# A helical minibinder against a PilL N-terminal domain-containing protein

The starting design is a 67-residue minibinder with two helices. Its target is a PilL N-terminal domain-containing protein from Enterobacteriaceae, possibly represented here by just one domain.

Target sequence: MPEVVRYDRYLLINTRPDEAQRNPLHQVVNINLPLNLKLTVGDAFTWLLKQSGYSLCADDHPTQFLAGKPLPLSQYRLGPMRLEEALKTLAGPGWLMQTDVLNREVCFHLNTSGTGDYHA

Starting design: NKEKKLKELREEAEERYKEMVEIFKEESEKPKGDEDALQELKDFKDVLVKNLIREVKNKAKEILEEN

A model of the two together, with the target as the first chain:
């Protein structure tokens, strides 16, 4: 099992320094958010990204729409997993993640192949 | 009507903020004895407040741009 040192904290980070220096989105995270707070997906995104140097795209309508959704209770506890995988998990299967390394931003957009599926 | 939607948005945001403050006040009053735990709680509250403000601004912008 992972060698994560458990803290009674909302965010646990366990990463090797050389891996985090090369790609902060590869650091391993483990979140355990308080169930008595009514959180959004954006709250979880921002909290997860807090120590990565990345931020969520501010002026991107699809990203802000996703961020405004209520956080499902099953997602208050995630990990241990890579930060990039946690972000994708929070977004859900219909969304694609894009990273901007220069601006240190993460955006999301809908997977158009998934939106064309319907029953005749 | 835009004015009604903006009023409702503000009232909902104020209620959410009040509930959040009450929860964090209760959490901060628990005996911890750990300075790092209190700082993490304050940092988490700050994230939630900033996100609430951003959400309200984005929704208000959408309401104003309805035409």
């Amino acid at each position: 099992m992972p060698e994560v040192v458990r803290y009674d904290r909302y965010l646990l980070i366990n990463t090797r320094p050389d891996e985090a220096q090369r790609n902060p989105l590869h650091q391993v995270v483990n979140i355990n958010l308080p169930l008595n707070l009514k959180l959004t997906v954006g709250d979880a995104f921002t909290w997860l990204l807090k120590q990565s140097g990345y931020s969520l795209c501010a002026d991107d309508h699809p990203t802000q729409f996703l961020a405004g959704k209520p956080l499902p209770l099953s997602q208050y506890r995630l990990g241990p997993m890579r930060l990039e995988e946690a972000l994708k998990t929070l977004a859900g299967p219909g969304w694609l993640m894009q990273t901007d390394v220069l601006n240190r931003e993460v955006c999301f957009h809908l997977n158009t192949s998934g939106t064309g599926d319907y029953h005749a | 009507n835009k004015e009604k939607k903006l009023k409702e948005l503000r009232e909902e945001a104020e209620e959410r903020y009040k509930e959040m403050v009450e929860i964090f006040k209760e959490e901060s009053e628990k005996p911890k004895g750990d300075e790092d735990a209190l700082q993490e709680l304050k940092d988490f509250k700050d994230v939630l407040v900033k996100n609430l403000i951003r959400e309200v601004k984005n929704k208000a912008k959408e309401i104003l741009e309805e035409n």

The binder's second helix supplies most of the interface. Its Phe44 sits among target Tyr10, Leu33, Pro34 and Trp47, its Val47 rests on target Thr46 and Trp47, and its Leu48 and Asn51 meet target Asp43. From the first helix, Ile23 and Phe24 lean on Leu37 in a target loop.

All structures and changes in binding described here come from a computer model's assessment of predicted interfaces, not from measurements. Each design is made from, and compared with, the best one so far, called the template.

## The central patch and its flanks

The first design swaps phenylalanine 44 to valine and glutamate 62 to aspartate. Binder Phe44 occupies the hydrophobic patch around target Trp47, while Glu62 has no steady partner. The pair is predicted to be harmful and is dropped. The model cannot place this binder reliably. Valine may be too short for the patch, though the two swaps are not tested separately.

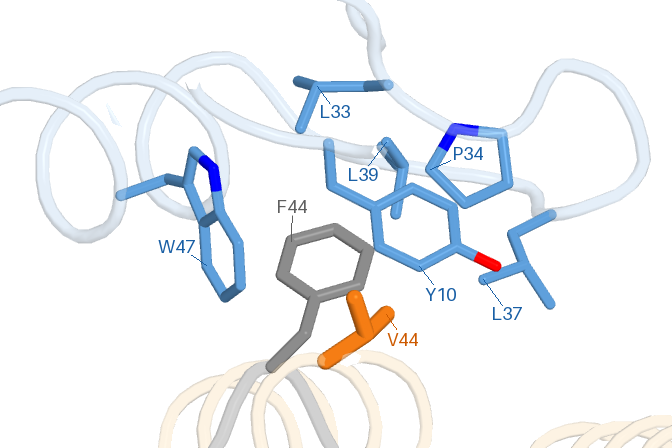
Phenylalanine 44 to valine near target Tyr10, Leu33, Pro34 and Trp47, with the old side chain gray, the new one orange and target residues blue. In every panel, a dashed line is a polar contact in that particular model; only those that persist from model to model count as bonds in the text.

Swapping isoleucine 23 to valine trims a first-helix residue that lies against target Asn36 and Leu37. The calculation favors this design, and it becomes the template. Val23 touches the same residues, so the contacts do not explain the gain; a smaller branched side chain may simply fit the loop more easily.

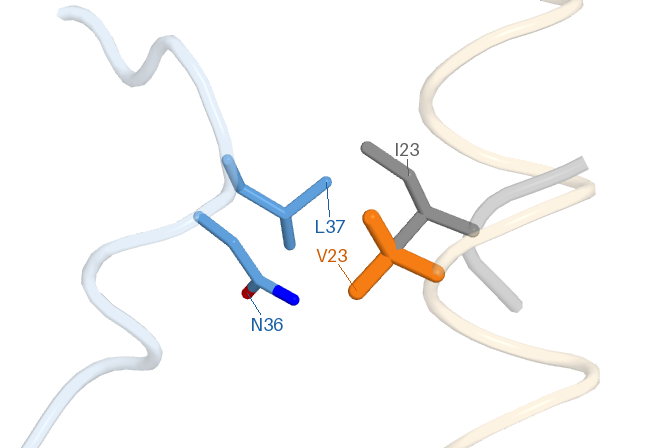
Isoleucine 23 to valine beside target Asn36 and Leu37.

Toward the end of the second helix, asparagine 58 to phenylalanine replaces a residue that only grazes target Gln64. The result is a better predicted binder, and the swap is kept. The ring lies against target His61, Gln64 and Phe65, probably burying surface that the small polar amide leaves exposed.

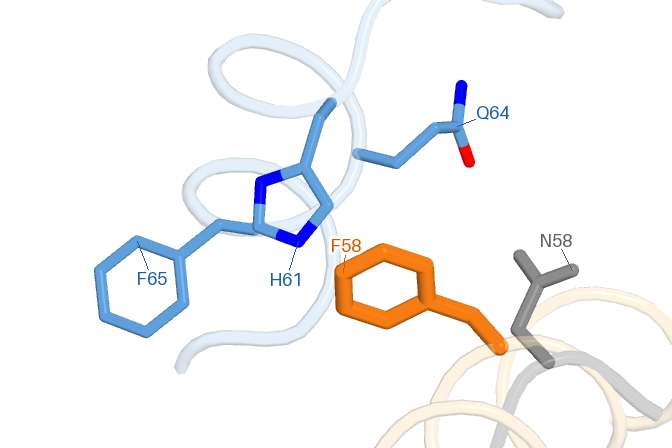
Asparagine 58 to phenylalanine beside target His61, Gln64 and Phe65.

Next comes glutamate 40 to aspartate. Binder Glu40, on the second helix, hydrogen-bonds to the backbone of target Arg9, Tyr10 and Leu11 and touches target Trp47. This design is less likely to bind, by the model, so Glu40 stays. Asp40 contacts only the like-charged target Asp8. With one methylene fewer, it apparently cannot reach the backbone partners.

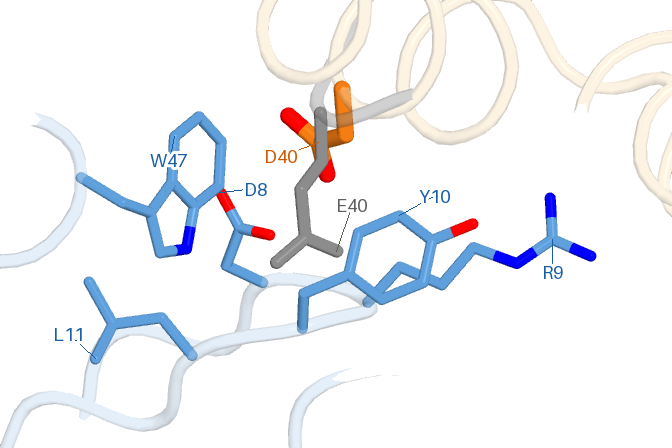
Glutamate 40 to aspartate with target Asp8 through Leu11 and Trp47.

Valine 23 to glutamine changes the binder residue resting on target Leu37. A much weaker binder is expected, and the template stands. Gln23 merely brushes target Asn36, Leu37 and Lys38, which suggests that a long polar side chain is a poor substitute for compact hydrophobic packing.

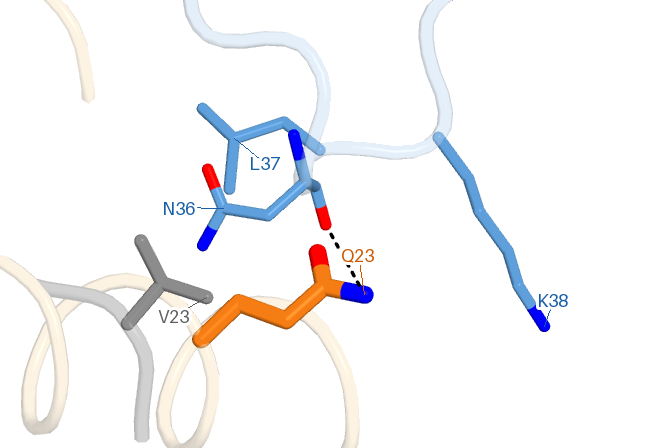
Valine 23 to glutamine near target Asn36, Leu37 and Lys38.

## Along the target helix bearing Asp43 and Trp47

One design combines glutamate 14 to isoleucine with valine 47 to alanine. Binder Glu14 makes no lasting target contact, and Val47 sits on target Thr46 and Trp47. The combination is predicted to be helpful, and both swaps enter the template. Ala47 keeps the same partners, while binder Arg16 gains a salt bridge to target Asp43 and binder Glu27 a hydrogen bond to target Tyr10. Alanine may let the helices settle closer, but neither swap can be credited alone.

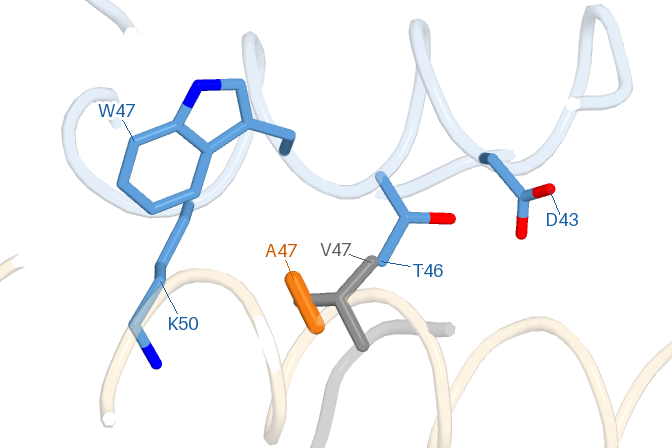
Valine 47 to alanine facing target Asp43, Thr46, Trp47 and Lys50.

The binder's own aspartate 43 is then swapped to tyrosine. In the template it hydrogen-bonds to target Tyr7 and lies against target Trp47 and Lys50. The calculation strongly disfavors the swap, which is discarded. Tyr43 still meets Trp47 and Lys50 but loses Tyr7, and binder Glu40 loses hydrogen bonds to the target backbone. The bulky ring probably disturbs this polar network.

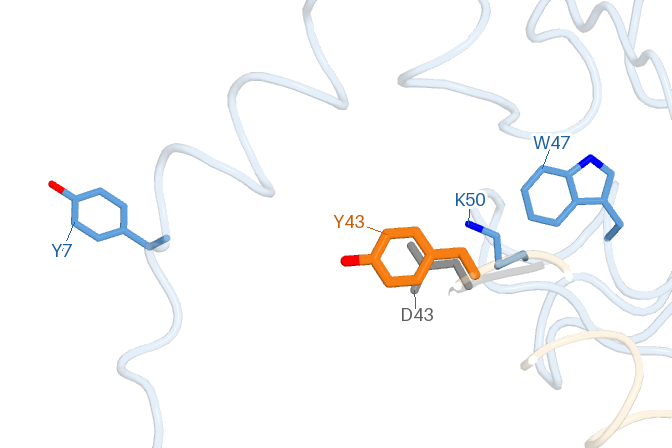
Binder aspartate 43 to tyrosine near target Tyr7, Trp47 and Lys50.

Three swaps come together: lysine 30 to tyrosine, arginine 54 to leucine and glutamate 55 to tyrosine. Lys30, in the binder's loop, is close to the like-charged target Arg9; Arg54 touches target Gln64; and Glu55 hydrogen-bonds to target Thr40. This is a far poorer predicted binder and is set aside. Tyr30 and Tyr55 reach target Arg9 and Gly68, respectively, but Leu54 finds no partner and binder Arg16 loses its salt bridge. The lost polar contacts may outweigh the new packing.

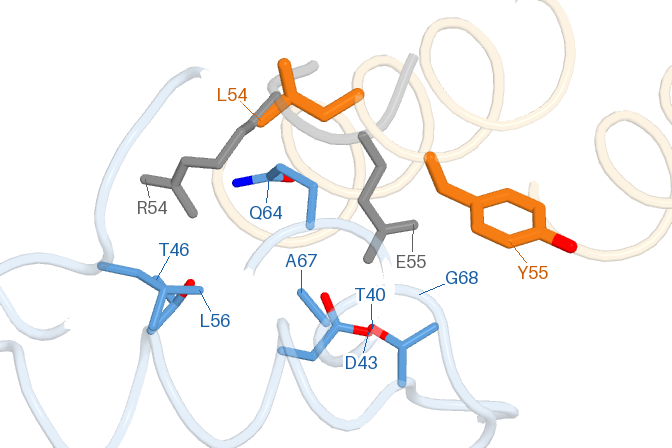
Glutamate 55 to tyrosine and arginine 54 to leucine, with target Thr40, Asp43, Gln64 and Gly68.

Arginine 16 to glutamate reverses the charge of the first-helix residue paired with target Asp43. By the model, binding becomes much less likely, and Arg16 is retained. No dependable bound arrangement emerges. Repulsion between the new carboxylate and target Asp43 could contribute, as could the loss of arginine itself.

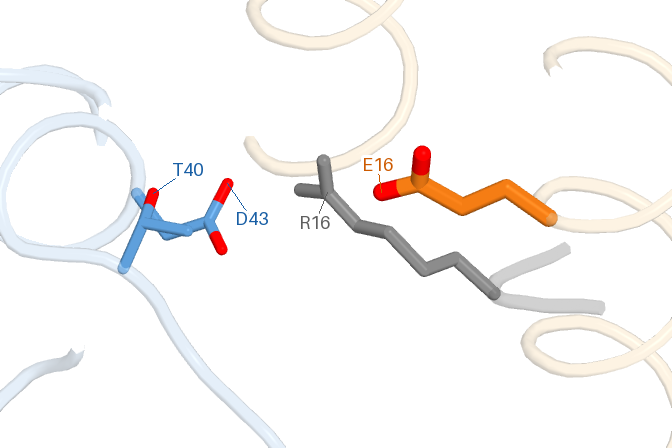
Arginine 16 to glutamate near target Thr40 and Asp43.

Along the second helix, a design swaps leucine 41 to serine, alanine 47 to threonine and leucine 48 to tyrosine. Leu41 touches target Tyr10, Ala47 meets target Thr46 and Trp47, and Leu48 lies on target Leu39 and Asp43. The set is predicted to be harmful and is not kept. Ser41 makes no steady contact, Thr47 keeps alanine's partners, and Tyr48 adds target Leu37. Binder Arg16 and Glu27 lose their salt bridges, perhaps because the larger side chains shift the first helix.

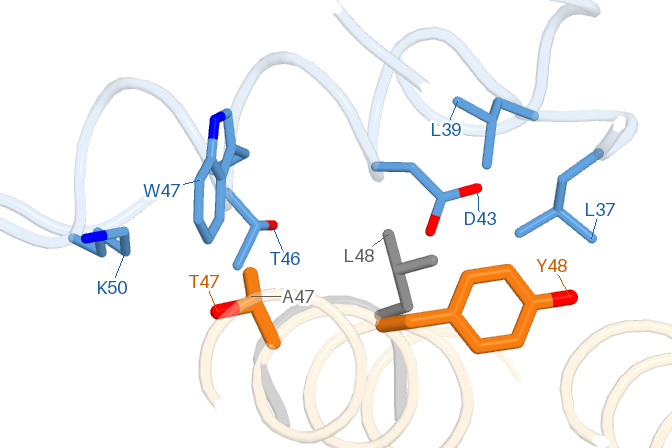
Leucine 48 to tyrosine and alanine 47 to threonine, with target Leu37, Leu39, Asp43, Thr46 and Trp47.

## The target's Pro34 loop and the interface rim

Valine 23 to threonine is paired with phenylalanine 58 to asparagine. Binder Val23 sits against target Asn36 and Leu37, and Phe58 against target His61 and Gln64. The design is expected to bind much more weakly, so neither swap is adopted. Thr23 hydrogen-bonds to target Asn36 and Asn58 to target Gln64, but the ring's packing is gone, along with the salt bridges from binder Arg16 and Glu27. Exposed hydrogen bonds compete with water and probably do not repay those losses.

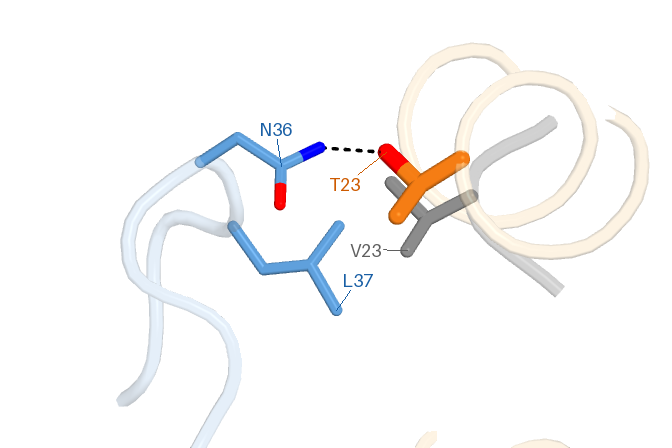
Valine 23 to threonine beside target Asn36 and Leu37.

Phenylalanine 24 to leucine, serine 28 to alanine and aspartate 46 to glutamate all alter binder residues with no steady target contact in the template. The calculation favors the trio, which carries forward. The longer Glu46 forms a salt bridge with target Lys50, Leu24 skims target Leu37, and Ala28 stays out of contact. The salt bridge and the greater helix propensity of the new residues are both plausible contributors.

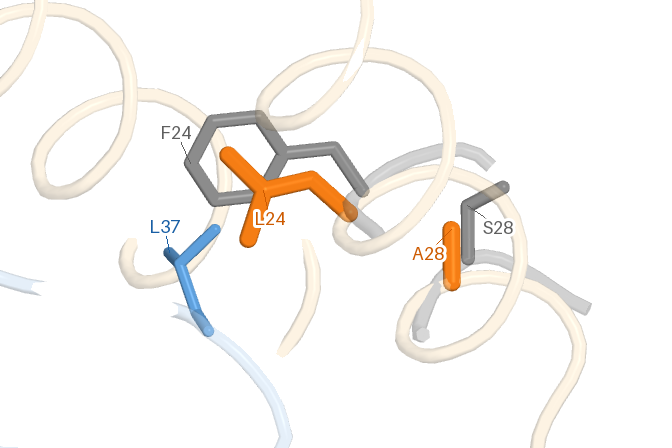
Phenylalanine 24 to leucine and serine 28 to alanine, with target Leu37.

Another design swaps glutamate 3 to methionine and phenylalanine 44 to leucine. Binder Glu3 is outside the interface, whereas Phe44 contacts target Tyr10, Leu33, Pro34 and Trp47. A stronger binder is expected, and this becomes the template. Met3 finds no partner, and Leu44 keeps all of the ring's contacts except Tyr10. Binder Glu27 moves from target Arg9 and Tyr10 to Pro34 and Asn36, and binder Leu24 settles onto target Leu37. Leucine may fill the patch better than valine while letting the loop approach, although its effect is not isolated.

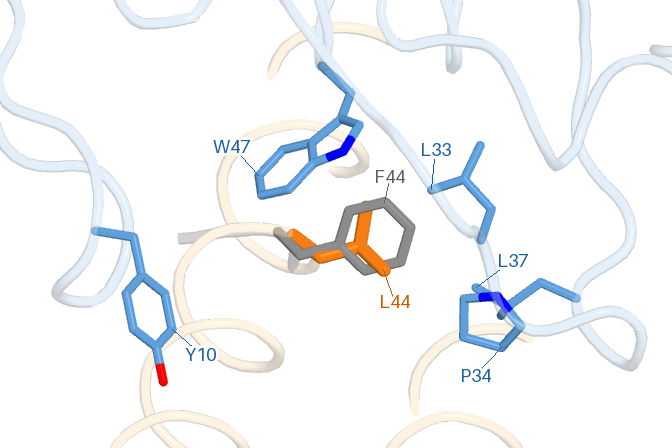
Phenylalanine 44 to leucine among target Tyr10, Leu33, Pro34, Leu37 and Trp47.

Glutamate 27 to aspartate, phenylalanine 58 to arginine and glutamate 62 to isoleucine affect both ends of the interface. Binder Glu27 touches target Pro34 and hydrogen-bonds to target Asn36, Phe58 covers target Asp59, His61 and Gln64, and Glu62 hydrogen-bonds to that histidine. Together the swaps are predicted to be very harmful and are rejected. Asp27 turns to target Arg9 and Tyr10, Arg58 keeps only Gln64, and Ile62 makes no steady contact. Binder Lys61 also loses its salt bridge to target Asp59, so loosening at this end is a likely cause.

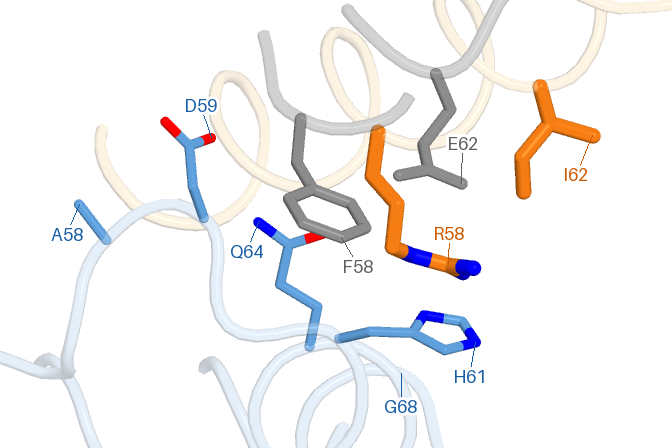
Phenylalanine 58 to arginine and glutamate 62 to isoleucine near target Asp59, His61 and Gln64.

Glutamate 27 to histidine, on its own, changes the binder residue facing target Pro34 and Asn36. The swap is predicted to be harmless but brings no clear gain, so the template keeps Glu27. His27 reproduces both the packing and the hydrogen bond, suggesting that negative charge is not essential here.

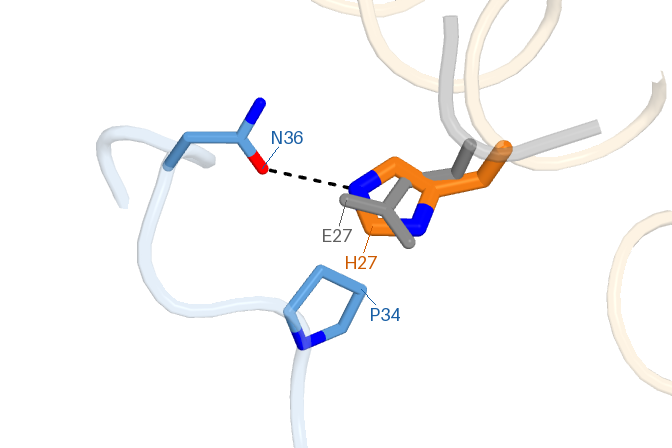
Glutamate 27 to histidine beside target Pro34 and Asn36.

## Around target Thr40, Asp43 and Thr46

Leucine 48 to histidine replaces the binder side chain lying over target Leu39 and Asp43. The design is a poorer predicted binder, and Leu48 remains. His48 hydrogen-bonds to target Asp43 but gives up Leu39, and that hydrophobic contact seems to be worth more than the new bond.

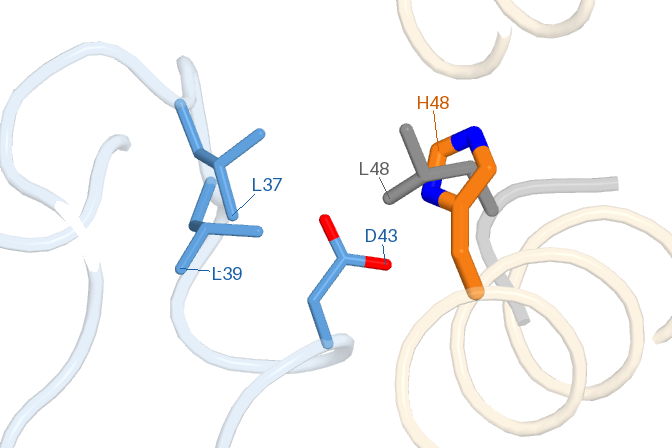
Leucine 48 to histidine near target Leu37, Leu39 and Asp43.

Alanine 47 to aspartate puts a charge where the binder meets target Thr46 and Trp47. The calculation heavily disfavors it, leaving the template unchanged. Asp47 gains a salt bridge to target Lys50, yet both it and binder Asp43 lose contact with target Trp47. A carboxylate probably costs too much to strip of water in so close a fit.

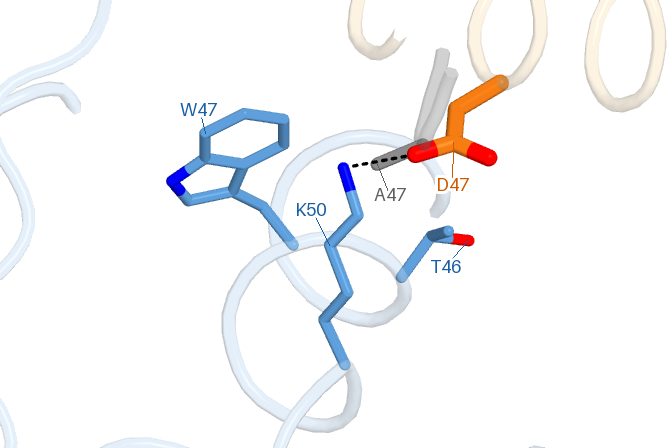
Alanine 47 to aspartate facing target Thr46, Trp47 and Lys50.

Arginine 16 to asparagine alters a binder residue that, in this template, only lightly touches target Thr40. The model rates the design far less likely to bind, and it is dropped. Its position on the target is uncertain, and so faint a contact does not explain the loss. Since both neutral and acidic replacements fare badly, arginine's reach or positive charge near target Asp43 may matter.

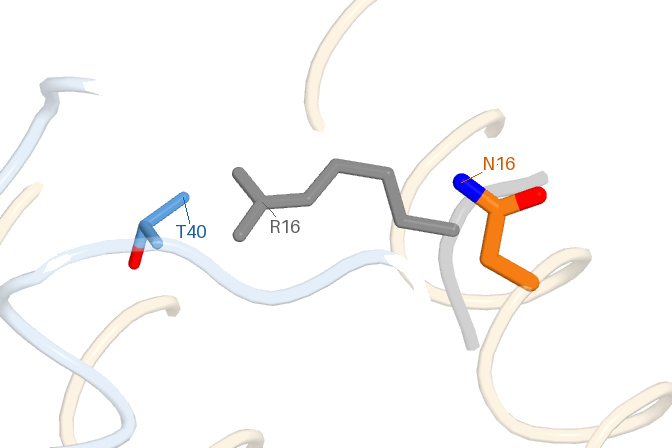
Arginine 16 to asparagine near target Thr40, with the variant overlaid on the template's pose.

A further design swaps valine 23 to leucine, glutamate 27 to serine and asparagine 51 to lysine. Between them, binder Val23 and Glu27 contact target Pro34, Asn36 and Leu37, while Asn51 nestles against target Gly42 and hydrogen-bonds to target Asp43 and Thr46. Much weaker binding is expected, and the template holds. The model finds no convincing placement. Lysine may be too long for asparagine's niche, and leucine may crowd the loop, but the causes cannot be separated.

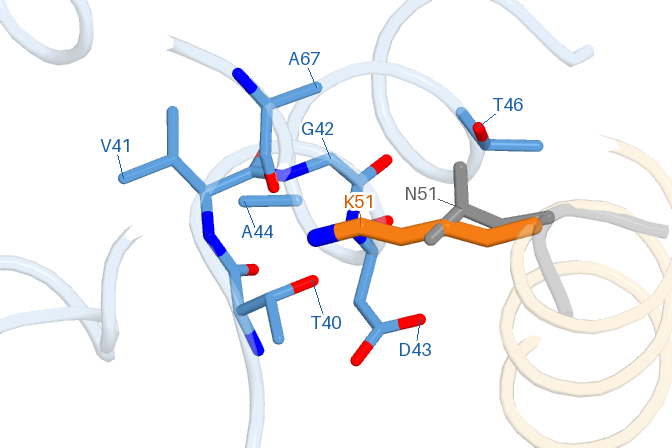
Asparagine 51 to lysine near target Gly42, Asp43 and Thr46, with the variant overlaid on the template's pose.

## The whole interface

The best design overall is the template formed when Met3 and Leu44 are added. It also carries Ile14, Val23, Leu24, Ala28, Glu46, Ala47 and Phe58. It is a far better predicted binder than the starting design, and its interface is modelled with confidence.

Final design: NKMKKLKELREEAIERYKEMVEVLKEEAEKPKGDEDALQELKDLKEALVKNLIREVKFKAKEILEEN

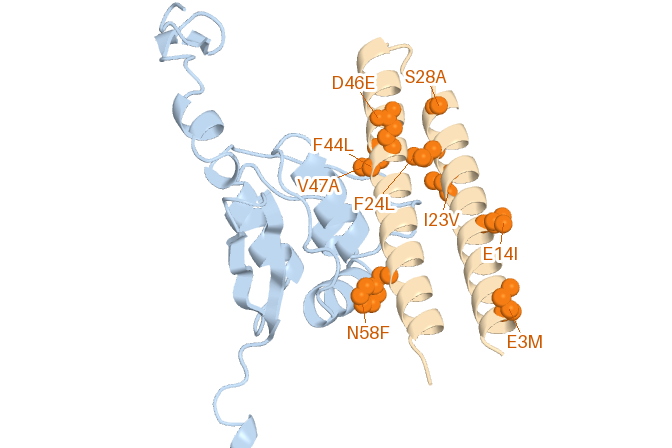
The final complex, with the target pale blue, the binder pale orange and side chains that differ from the start shown as orange spheres.

The predictions favor a center of modestly sized hydrophobic side chains: binder Leu44 against target Leu33, Pro34 and Trp47, Ala47 against target Thr46 and Trp47, and Leu48 over target Leu39. On the flanks they favor compact Val23 at target Leu37 and aromatic Phe58 at target His61 and Gln64, the only gains traced to single swaps.

Around this center, the preferred binder keeps Arg16, the longer acid at position 40 and the small Asp43. Its Asn51 hydrogen-bonds to target Asp43 and Thr46, and its Glu46 and Lys61 pair with target Lys50 and Asp59, though these three are not tested individually. Binder position 27 accepts either glutamate or histidine.

The predictions argue against polar replacements at binder positions 23, 47, 48 and 58, a bulky ring at 43, and probably a side chain as short as valine at 44. In these designs, a new hydrogen bond or salt bridge is not predicted to make up for the hydrophobic packing it displaces.